# A minibinder for a helical face of a Funneliformis protein

An arginine stands beside a run of leucines and isoleucines on one helix of 6857_t:CDS:1, a Funneliformis protein, placing a positive charge at the edge of an oily patch. A 93-residue helical minibinder is modelled against this face. All structures and outcomes here come from calculation, so the effects are plausible but untested.

Target, possibly one domain of the protein: MQSQQVRNKILSIRSTLNYNRIYTPTRDELQLIAAQTKDKLTGLSFLNLSIRFETNRLHLYDTSIIDSLSDQLWDSSTSYQQEQWTAYANDVNEINLSILRANEDLLKRISGLTEPQIVNSDFEQNFFFGVSFP

Starting binder: SAELLSEEQLEEIVKRLLAILIKIALGADDPEYERKVKEIRRADADALREFLRENYDDIQRALDRLKERYADNPQALADVDLVFSYFERFLSQ

Modelled complex:
Amino acid sequence: MQSQQVRNKILSIRSTLNYNRIYTPTRDELQLIAAQTKDKLTGLSFLNLSIRFETNRLHLYDTSIIDSLSDQLWDSSTSYQQEQWTAYANDVNEINLSILRANEDLLKRISGLTEPQIVNSDFEQNFFFGVSFP
Amino acid sequence: SAELLSEEQLEEIVKRLLAILIKIALGADDPEYERKVKEIRRADADALREFLRENYDDIQRALDRLKERYADNPQALADVDLVFSYFERFLSQ
């Protein structure tokens, strides 16, 4: 039936994935994952996203297959491995929070700066004489 | 770390930074401030890049004047340089 064709496709994909990046991502790979999702990750959603990165490298975009594969790998793994994927998820979540905090801090600090008060209306004229969209 | 922003996040921070620079220039009470900020918020990414390109010399002069005013404040100098880097990164897309 349909489930046999899907199962065969999952088995084919499983044989071609680069599991190194799924099981032992580098810091650079965690940063790339952080750039792709700003939602808070769990261990399972990190695993799903990591698999999605690897299937995208293979030009495989079937989300139902990707979701089934991530569920299979999660359910067949040890609690130790699940804890490792959860720790990676927490690392990604902290990268994203750190970026948001740094950007909000920049915005607050820039908001506190002032121009010299009188010397020039040139700042106003030059800053707003853009062509674009009146 | 900042180069890991999504395109949408980079566009958003560029819009927020521009709104702050307009506020510094005009003051929050100026009715032109609110109108200019609404125009920026409505702009798509291509329109926003065109605005930055057309006004880049003016923006650069404004930020350079802030660096002159705050020359003894290393944090302010670093912050202005970071604003430049966000604008340049956005323009390079």

Each trial modifies the parent, the best design so far. Changed residues belong to the binder, and the partners they touch belong to the target.

## Trial 1: leucine 5 to phenylalanine, isoleucine 13 to valine, arginine 16 to valine

Leu5, in the opening loop, grazes Ile99 and Asn103. On helix 1, Ile13 meets Asn103, while Arg16 covers Leu107 and forms a salt bridge with Glu104. The variant comes out far behind in the prediction, with no reliable placement. Shortening neighboring helix residues may uncover too much of the target, though no change is isolated.

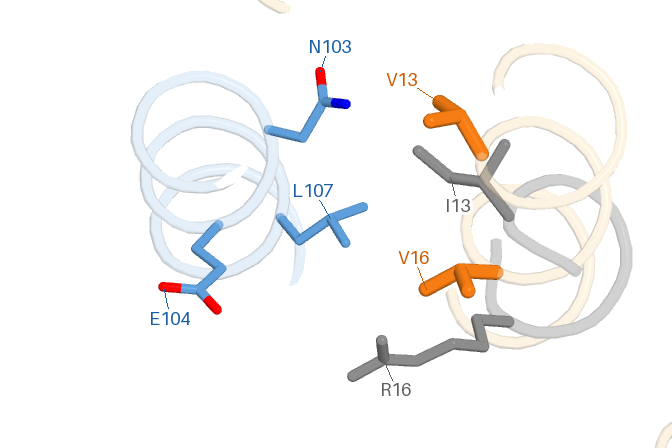
Valines 13 and 16 near Asn103, Glu104 and Leu107, with old side chains gray, new ones orange and target residues blue. These views use one predicted model apiece and draw its polar contacts as dashes; the text counts only contacts that most of the models share.

## Trial 2: isoleucine 22 to leucine, aspartate 58 to serine

Ile22 on helix 1 rests against Phe128, and Asp58 on helix 3 brushes Asn126 and Phe127. The pair is predicted to be harmless. Leucine shifts to Phe127 and serine hydrogen-bonds to Asn126, apparently an even exchange.

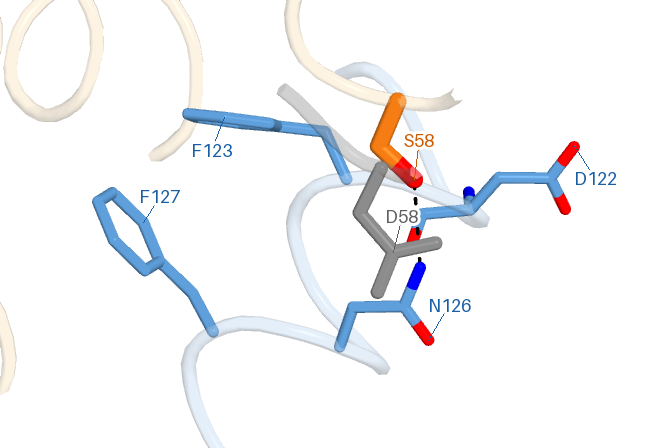
Aspartate 58 to serine, near Asn126 and Phe127.

## Trial 3: valine 80 to leucine, tyrosine 86 to phenylalanine

On helix 4, Val80 skims Ile110 and Leu113, while Tyr86 lies against Leu106 and hydrogen-bonds to Asn103. The calculation is indifferent. Leucine reaches both partners more fully, and phenylalanine keeps Leu106. The lost hydrogen bond is either minor or offset.

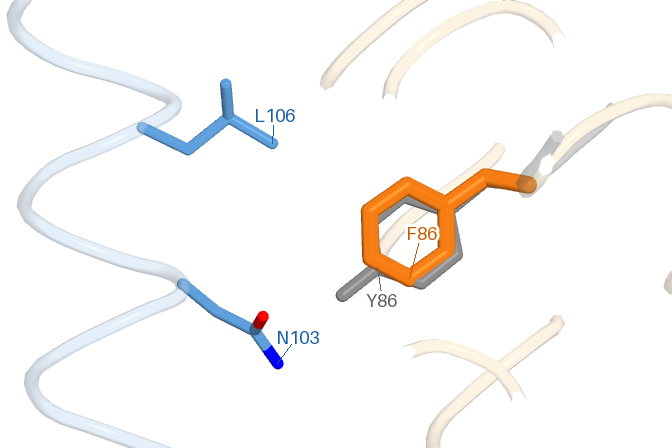
Tyrosine 86 to phenylalanine, beside Asn103 and Leu106.

## Trial 4: tyrosine 70 to phenylalanine, tyrosine 86 to tryptophan

Tyr70 on helix 3 touches Leu113 and hydrogen-bonds to the Thr114 backbone; Tyr86 engages Leu106 and Asn103. These changes are predicted to diminish binding. Both rings keep their leucine partners but lose their hydrogen bonds. The combined loss, or tryptophan's bulk, could be responsible.

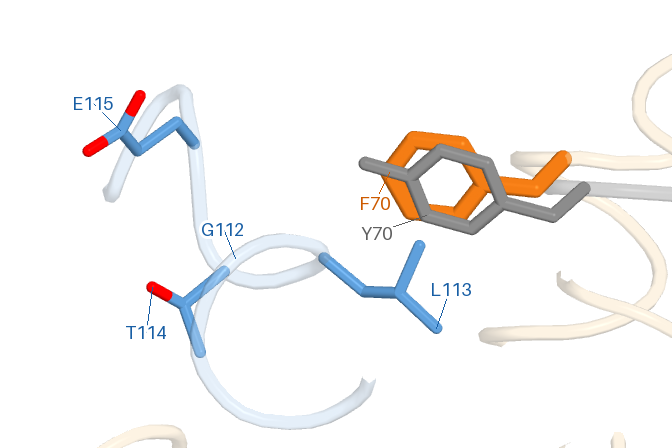
Tyrosine 70 to phenylalanine, beside Leu113 and Thr114.

## Trial 5: glutamine 9 to phenylalanine, arginine 16 to lysine, aspartate 29 to glycine

Gln9 on helix 1 leans on Lys38, Arg16 engages Glu104 and Leu107, and loop residue Asp29 has no lasting partner. The prediction stays level. In a shifted pose, phenylalanine adds Asn96, Ile99 and Leu100, while lysine keeps Leu107 without the salt bridge. Gain and loss may cancel.

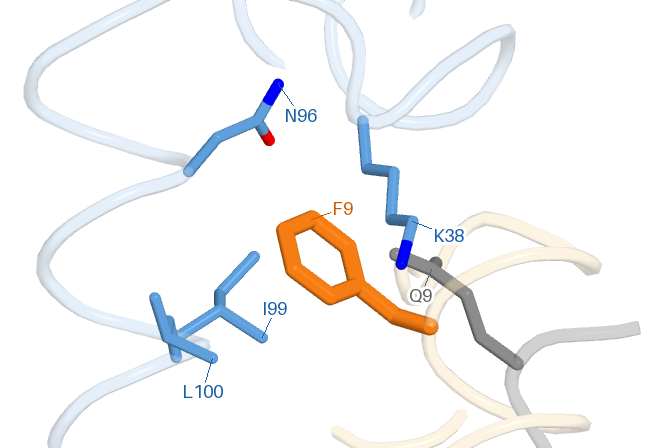
Glutamine 9 to phenylalanine, among Lys38, Asn96, Ile99 and Leu100.

## Trial 6: arginine 65 to methionine, arginine 69 to asparagine

On helix 3, Arg65 grazes Glu115 and Asn120, while Arg69 bonds to the Thr114 backbone and touches Glu115 and Pro116. Predicted binding hardly moves. Methionine finds Phe123 and the shorter asparagine lets go, suggesting that Arg69's contacts are replaceable.

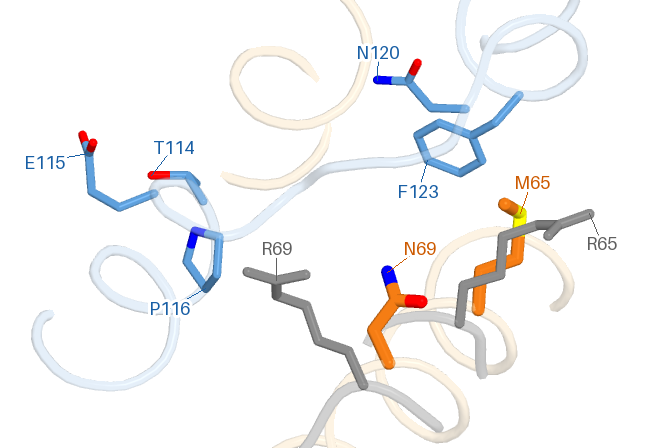
Methionine 65 and asparagine 69, near Thr114, Glu115 and Phe123.

## Trial 7: leucine 26 to methionine, tyrosine 70 to glutamate, valine 80 to leucine

Leu26 on helix 1 touches Phe128, Tyr70 holds Leu113 and Thr114, and Val80 skims Ile110 and Leu113. The variant ties with the parent in the prediction. The pose shifts, methionine leaves Phe128, and glutamate and leucine both meet Leu113. Position 70 apparently needs no ring.

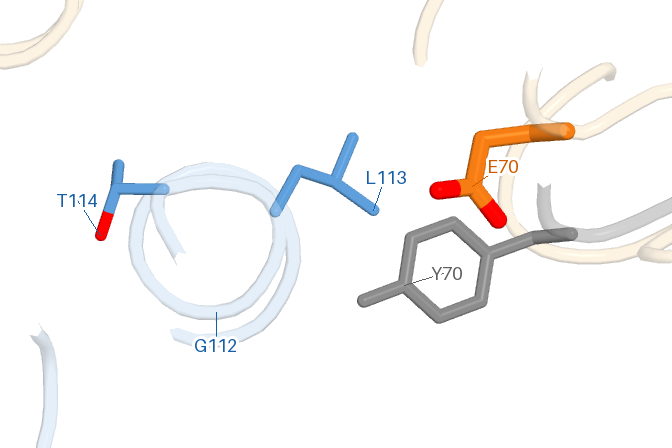
Tyrosine 70 to glutamate, beside Leu113 and Thr114.

## Trial 8: isoleucine 22 to valine, aspartate 79 to lysine

Ile22 touches Phe128. Asp79 on helix 4 sits against Leu106 and Ile110 and forms a salt bridge with Arg109. The calculation strongly disfavors this pair and finds no dependable pose. Charge reversal is the likelier cause, since lysine would face a positive arginine, although valine's share is unknown.

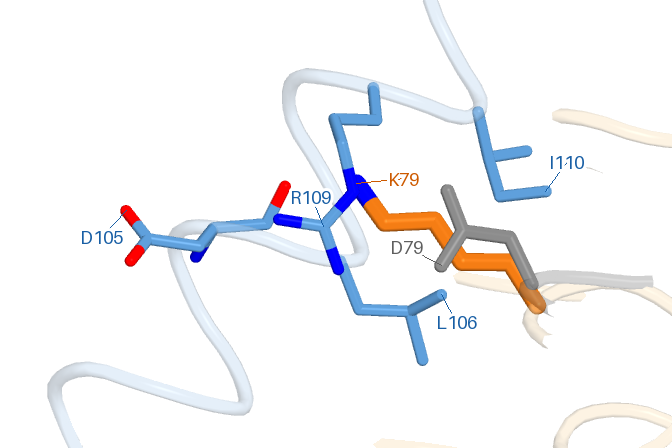
Aspartate 79 to lysine, laid onto the parent's pose near Leu106, Arg109 and Ile110.

## Trial 9: leucine 26 to tyrosine, aspartate 58 to glutamine, alanine 62 to tyrosine

Leu26 touches Phe128, Asp58 brushes Asn126 and Phe127, and Ala62 on helix 3 meets Phe123. The set is predicted to be harmless. The binder's Tyr26 finds no steady partner, its Gln58 grazes Phe129, and its Tyr62 reaches Thr114. This flank seems able to rearrange around larger residues.

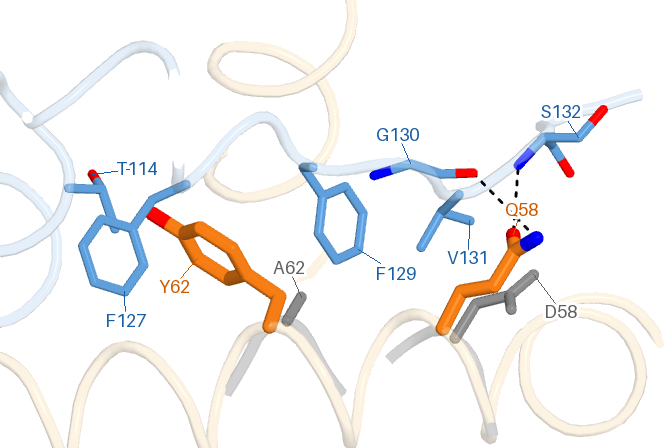
Glutamine 58 and tyrosine 62, near Thr114 and Phe129.

## Trial 10: arginine 61 to proline, leucine 66 to alanine, tyrosine 70 to alanine

Along helix 3, Arg61 has no steady partner, Leu66 skims Leu113 and Glu115, and Tyr70 holds Leu113 and Thr114. The calculation shows no preference, although proline usually strains a helix. The pose shifts and the binder's Ala66 takes over Leu113. With Tyr70 apparently dispensable, suspicion for trial 4 leans toward tryptophan.

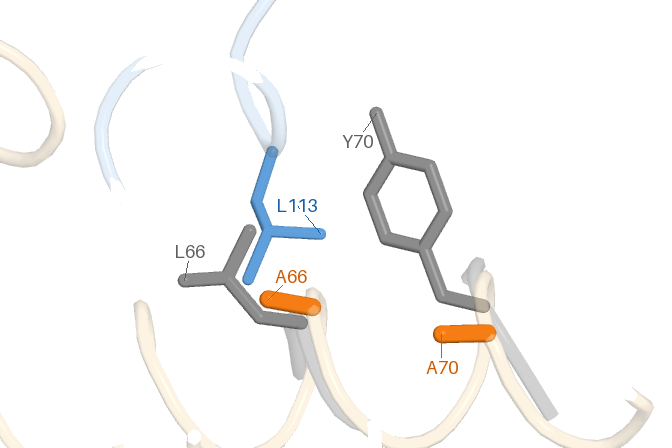
Alanines 66 and 70, beside Leu113.

## Trial 11: serine 6 to lysine, asparagine 55 to serine, arginine 61 to proline

Ser6, in the opening loop, and Arg61 lack steady partners; Asn55 on helix 3 brushes Phe127, Gly130 and Val131. The predicted effect is neutral. Lysine hydrogen-bonds to Asn96 and the backbone of Ala34 and Thr37, perhaps gaining little because water serves exposed groups equally well.

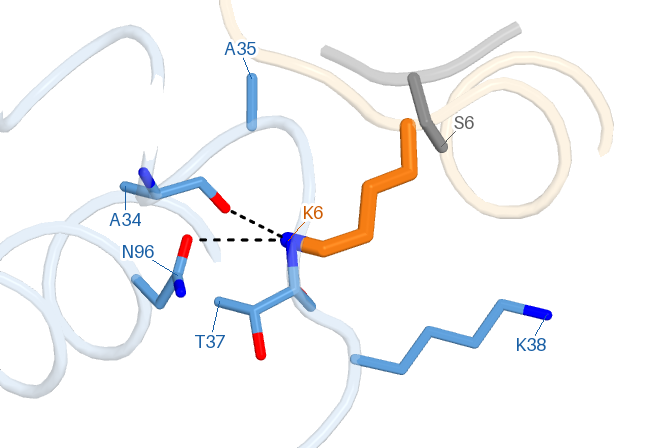
Serine 6 to lysine, near Ala34, Thr37 and Asn96.

## Trial 12: glutamine 9 to methionine, leucine 26 to methionine, alanine 62 to isoleucine

Gln9 leans on Lys38, Leu26 on Phe128, and Ala62 on Phe123. This variant comes out ahead in the prediction and becomes the parent, carrying all three changes forward.

The binder's Met9 keeps Lys38 and adds Ile99 and Leu100, while positions 26 and 62 disengage. A flexible nonpolar chain covering that oily patch is a plausible reason. The credit remains uncertain, since phenylalanine reached the same patch in trial 5 without net gain.

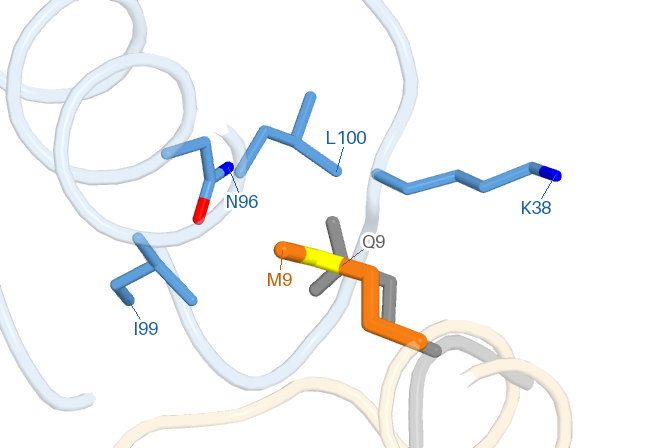
Glutamine 9 to methionine, near Lys38, Ile99 and Leu100.

## Trial 13: aspartate 29 to glutamate, leucine 82 to arginine

Asp29 has no steady partner, and Leu82 on helix 4 rests against Leu106. Predicted binding holds level. Arginine keeps the contact, probably using its hydrocarbon stem in place of leucine.

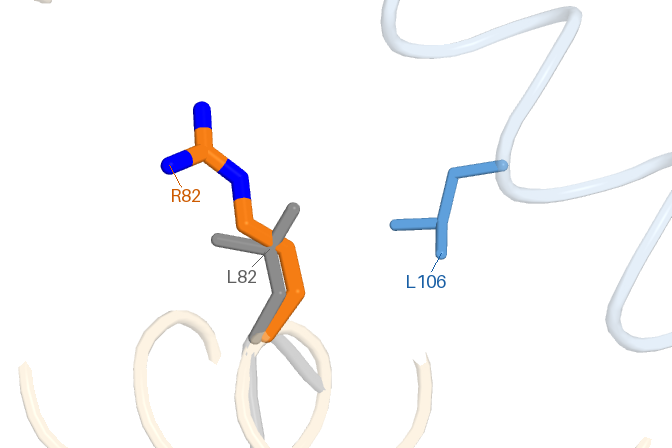
Leucine 82 to arginine, beside Leu106.

## Trial 14: arginine 16 to lysine, valine 80 to isoleucine

Arg16 engages Glu104 and Leu107, and Val80 grazes Ile110. Both changes together are predicted to be harmless. Isoleucine reaches Leu113, and lysine keeps both partners, as suits another long, positive side chain.

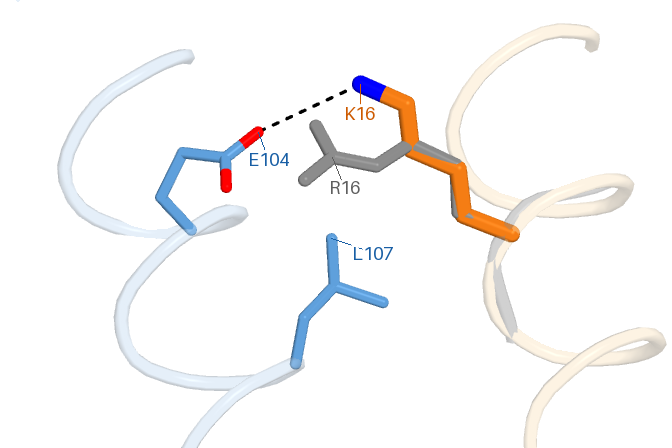
Arginine 16 to lysine, beside Glu104 and Leu107.

## Trial 15: glutamate 3 to proline, valine 83 to alanine

Glu3, in the opening loop, has no lasting contact, and Val83 on helix 4 presses against Ile110. The calculation favors the pair, and both enter the new parent. Proline settles against Ile99, while alanine only skims Ile110. Proline may stiffen the loop over a nonpolar spot, or alanine may relieve crowding; the trial cannot separate them.

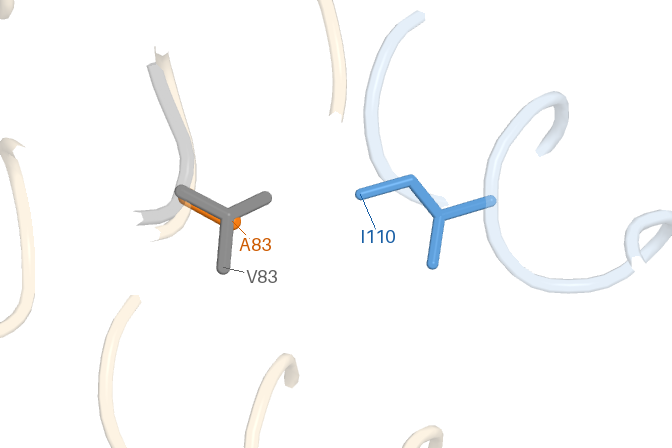
Valine 83 to alanine, beside Ile110.

## Trial 16: arginine 16 to lysine, isoleucine 24 to glutamine, lysine 36 to isoleucine

Arg16 engages Glu104 and Leu107. Ile24 on helix 1 brushes Ile110, Leu113, Glu115 and Val119, and Lys36 on helix 2 grazes Phe127. The prediction is essentially unchanged. Lysine again keeps both partners, glutamine meets Thr114 and isoleucine meets Val131, perhaps offsetting lost hydrogen bonds to the Thr114 backbone.

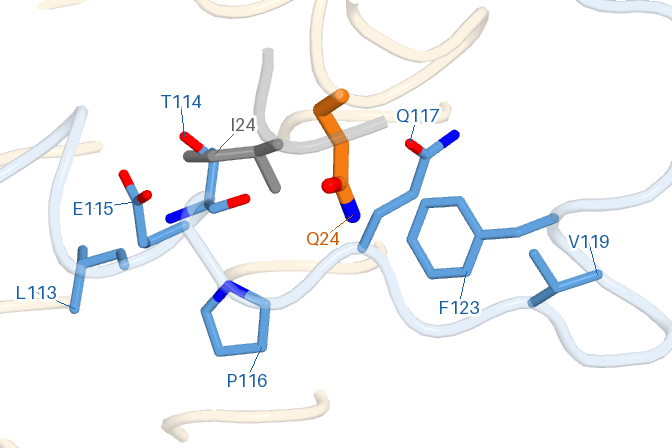
Isoleucine 24 to glutamine, near Leu113, Thr114 and Val119.

## Trial 17: arginine 16 to valine, isoleucine 20 to serine, lysine 36 to asparagine

Arg16 and Ile20 share Leu107 from successive turns of helix 1, with Ile20 also covering Ile110 and Ser111; Lys36 grazes Phe127. The set is predicted to destabilize the complex severely, leaving no credible pose. Serine probably strips away central nonpolar cover, and valine, also present in trial 1, lacks arginine's reach and charge.

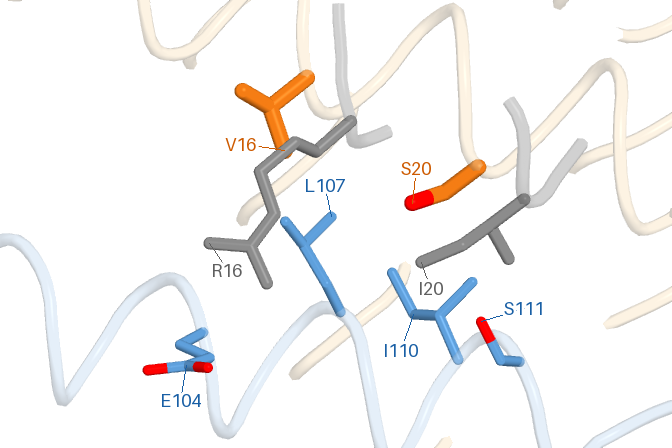
Valine 16 and serine 20, near Glu104, Leu107, Ile110 and Ser111.

## Trial 18: proline 3 to tyrosine, aspartate 30 to glutamate, lysine 36 to glutamine

Pro3 rests on Ile99, loop residue Asp30 has no steady partner, and Lys36 grazes Phe127. The combination is predicted to be harmful. Tyrosine keeps Ile99 and adds Ala102, and glutamine brushes Phe128 and Val131. These contacts do not explain the decline, though losing proline's rigidity might.

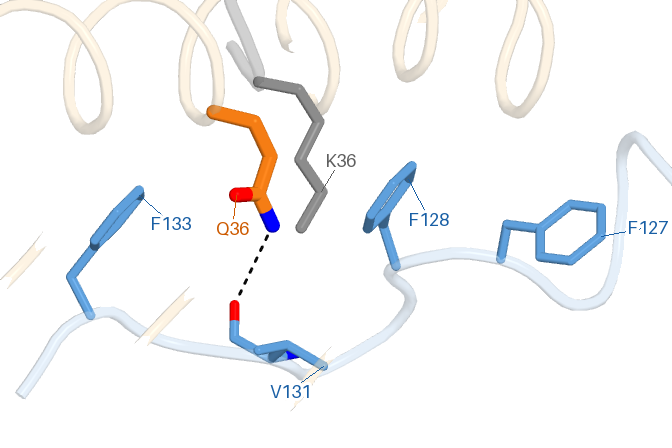
Lysine 36 to glutamine, near Phe127, Phe128 and Val131.

## Trial 19: lysine 23 to leucine, aspartate 58 to glutamate

Lys23 on helix 1 has no lasting partner, and Asp58 skims Phe127. The calculation rates the variant level with the parent. The pose shifts, but neither new residue holds the target, which probably explains the small effect.

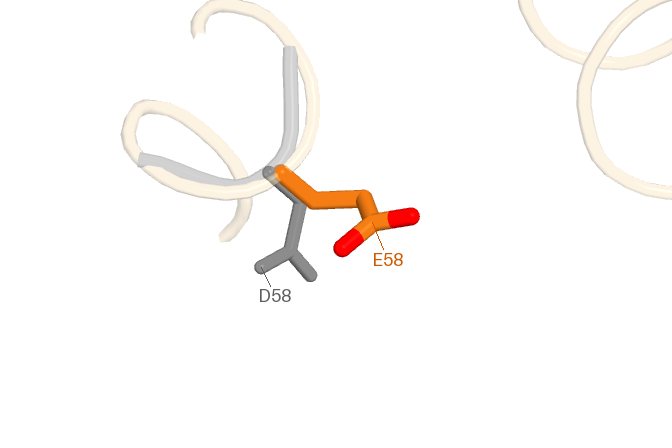
Aspartate 58 to glutamate, with no target residue close enough to draw.

## The resulting design

The best design comes from trial 15 and stands far ahead of the start in the prediction, with a confidently modelled interface. It carries Pro3, Met9, Met26, Ile62 and Ala83.

Final binder: SAPLLSEEMLEEIVKRLLAILIKIAMGADDPEYERKVKEIRRADADALREFLRENYDDIQRILDRLKERYADNPQALADVDLAFSYFERFLSQ

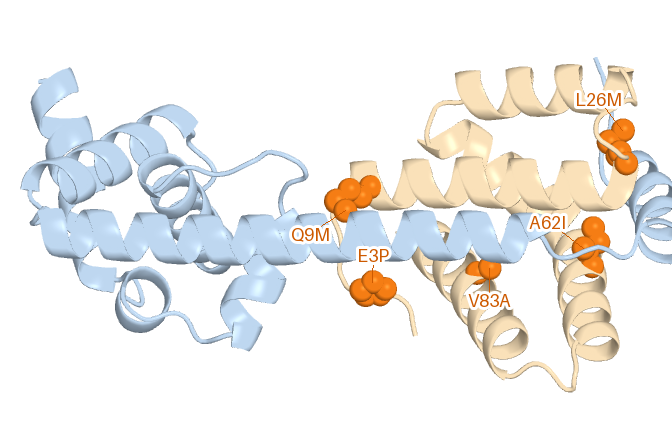
The final complex, target pale blue and binder pale orange, with changed side chains as orange spheres.

## What this target wants

The predictions favor nonpolar cover along the target's Leu106, Leu107 and Ile110, flanked by complementary charges. On the binder, that means aliphatic residues at 13, 17 and 20, a long positive residue at 16 facing the target's Glu104, and aspartate at 79 facing its Arg109. Binder position 86 accepts tyrosine or phenylalanine, and 82 accepts leucine or arginine.

The favored designs also cover the target's Ile99 and Leu100, using the binder's Pro3 and Met9, and have a small alanine at 83. Contacts with the target's Thr114 backbone and its phenylalanines 123, 127 and 128 appear negotiable.

The calculation disfavors binders with valine at 16, serine at 20 or lysine at 79 most strongly, and those with tryptophan at 86 or tyrosine at 3 less so. Each came with other changes, so these cautions remain inferences.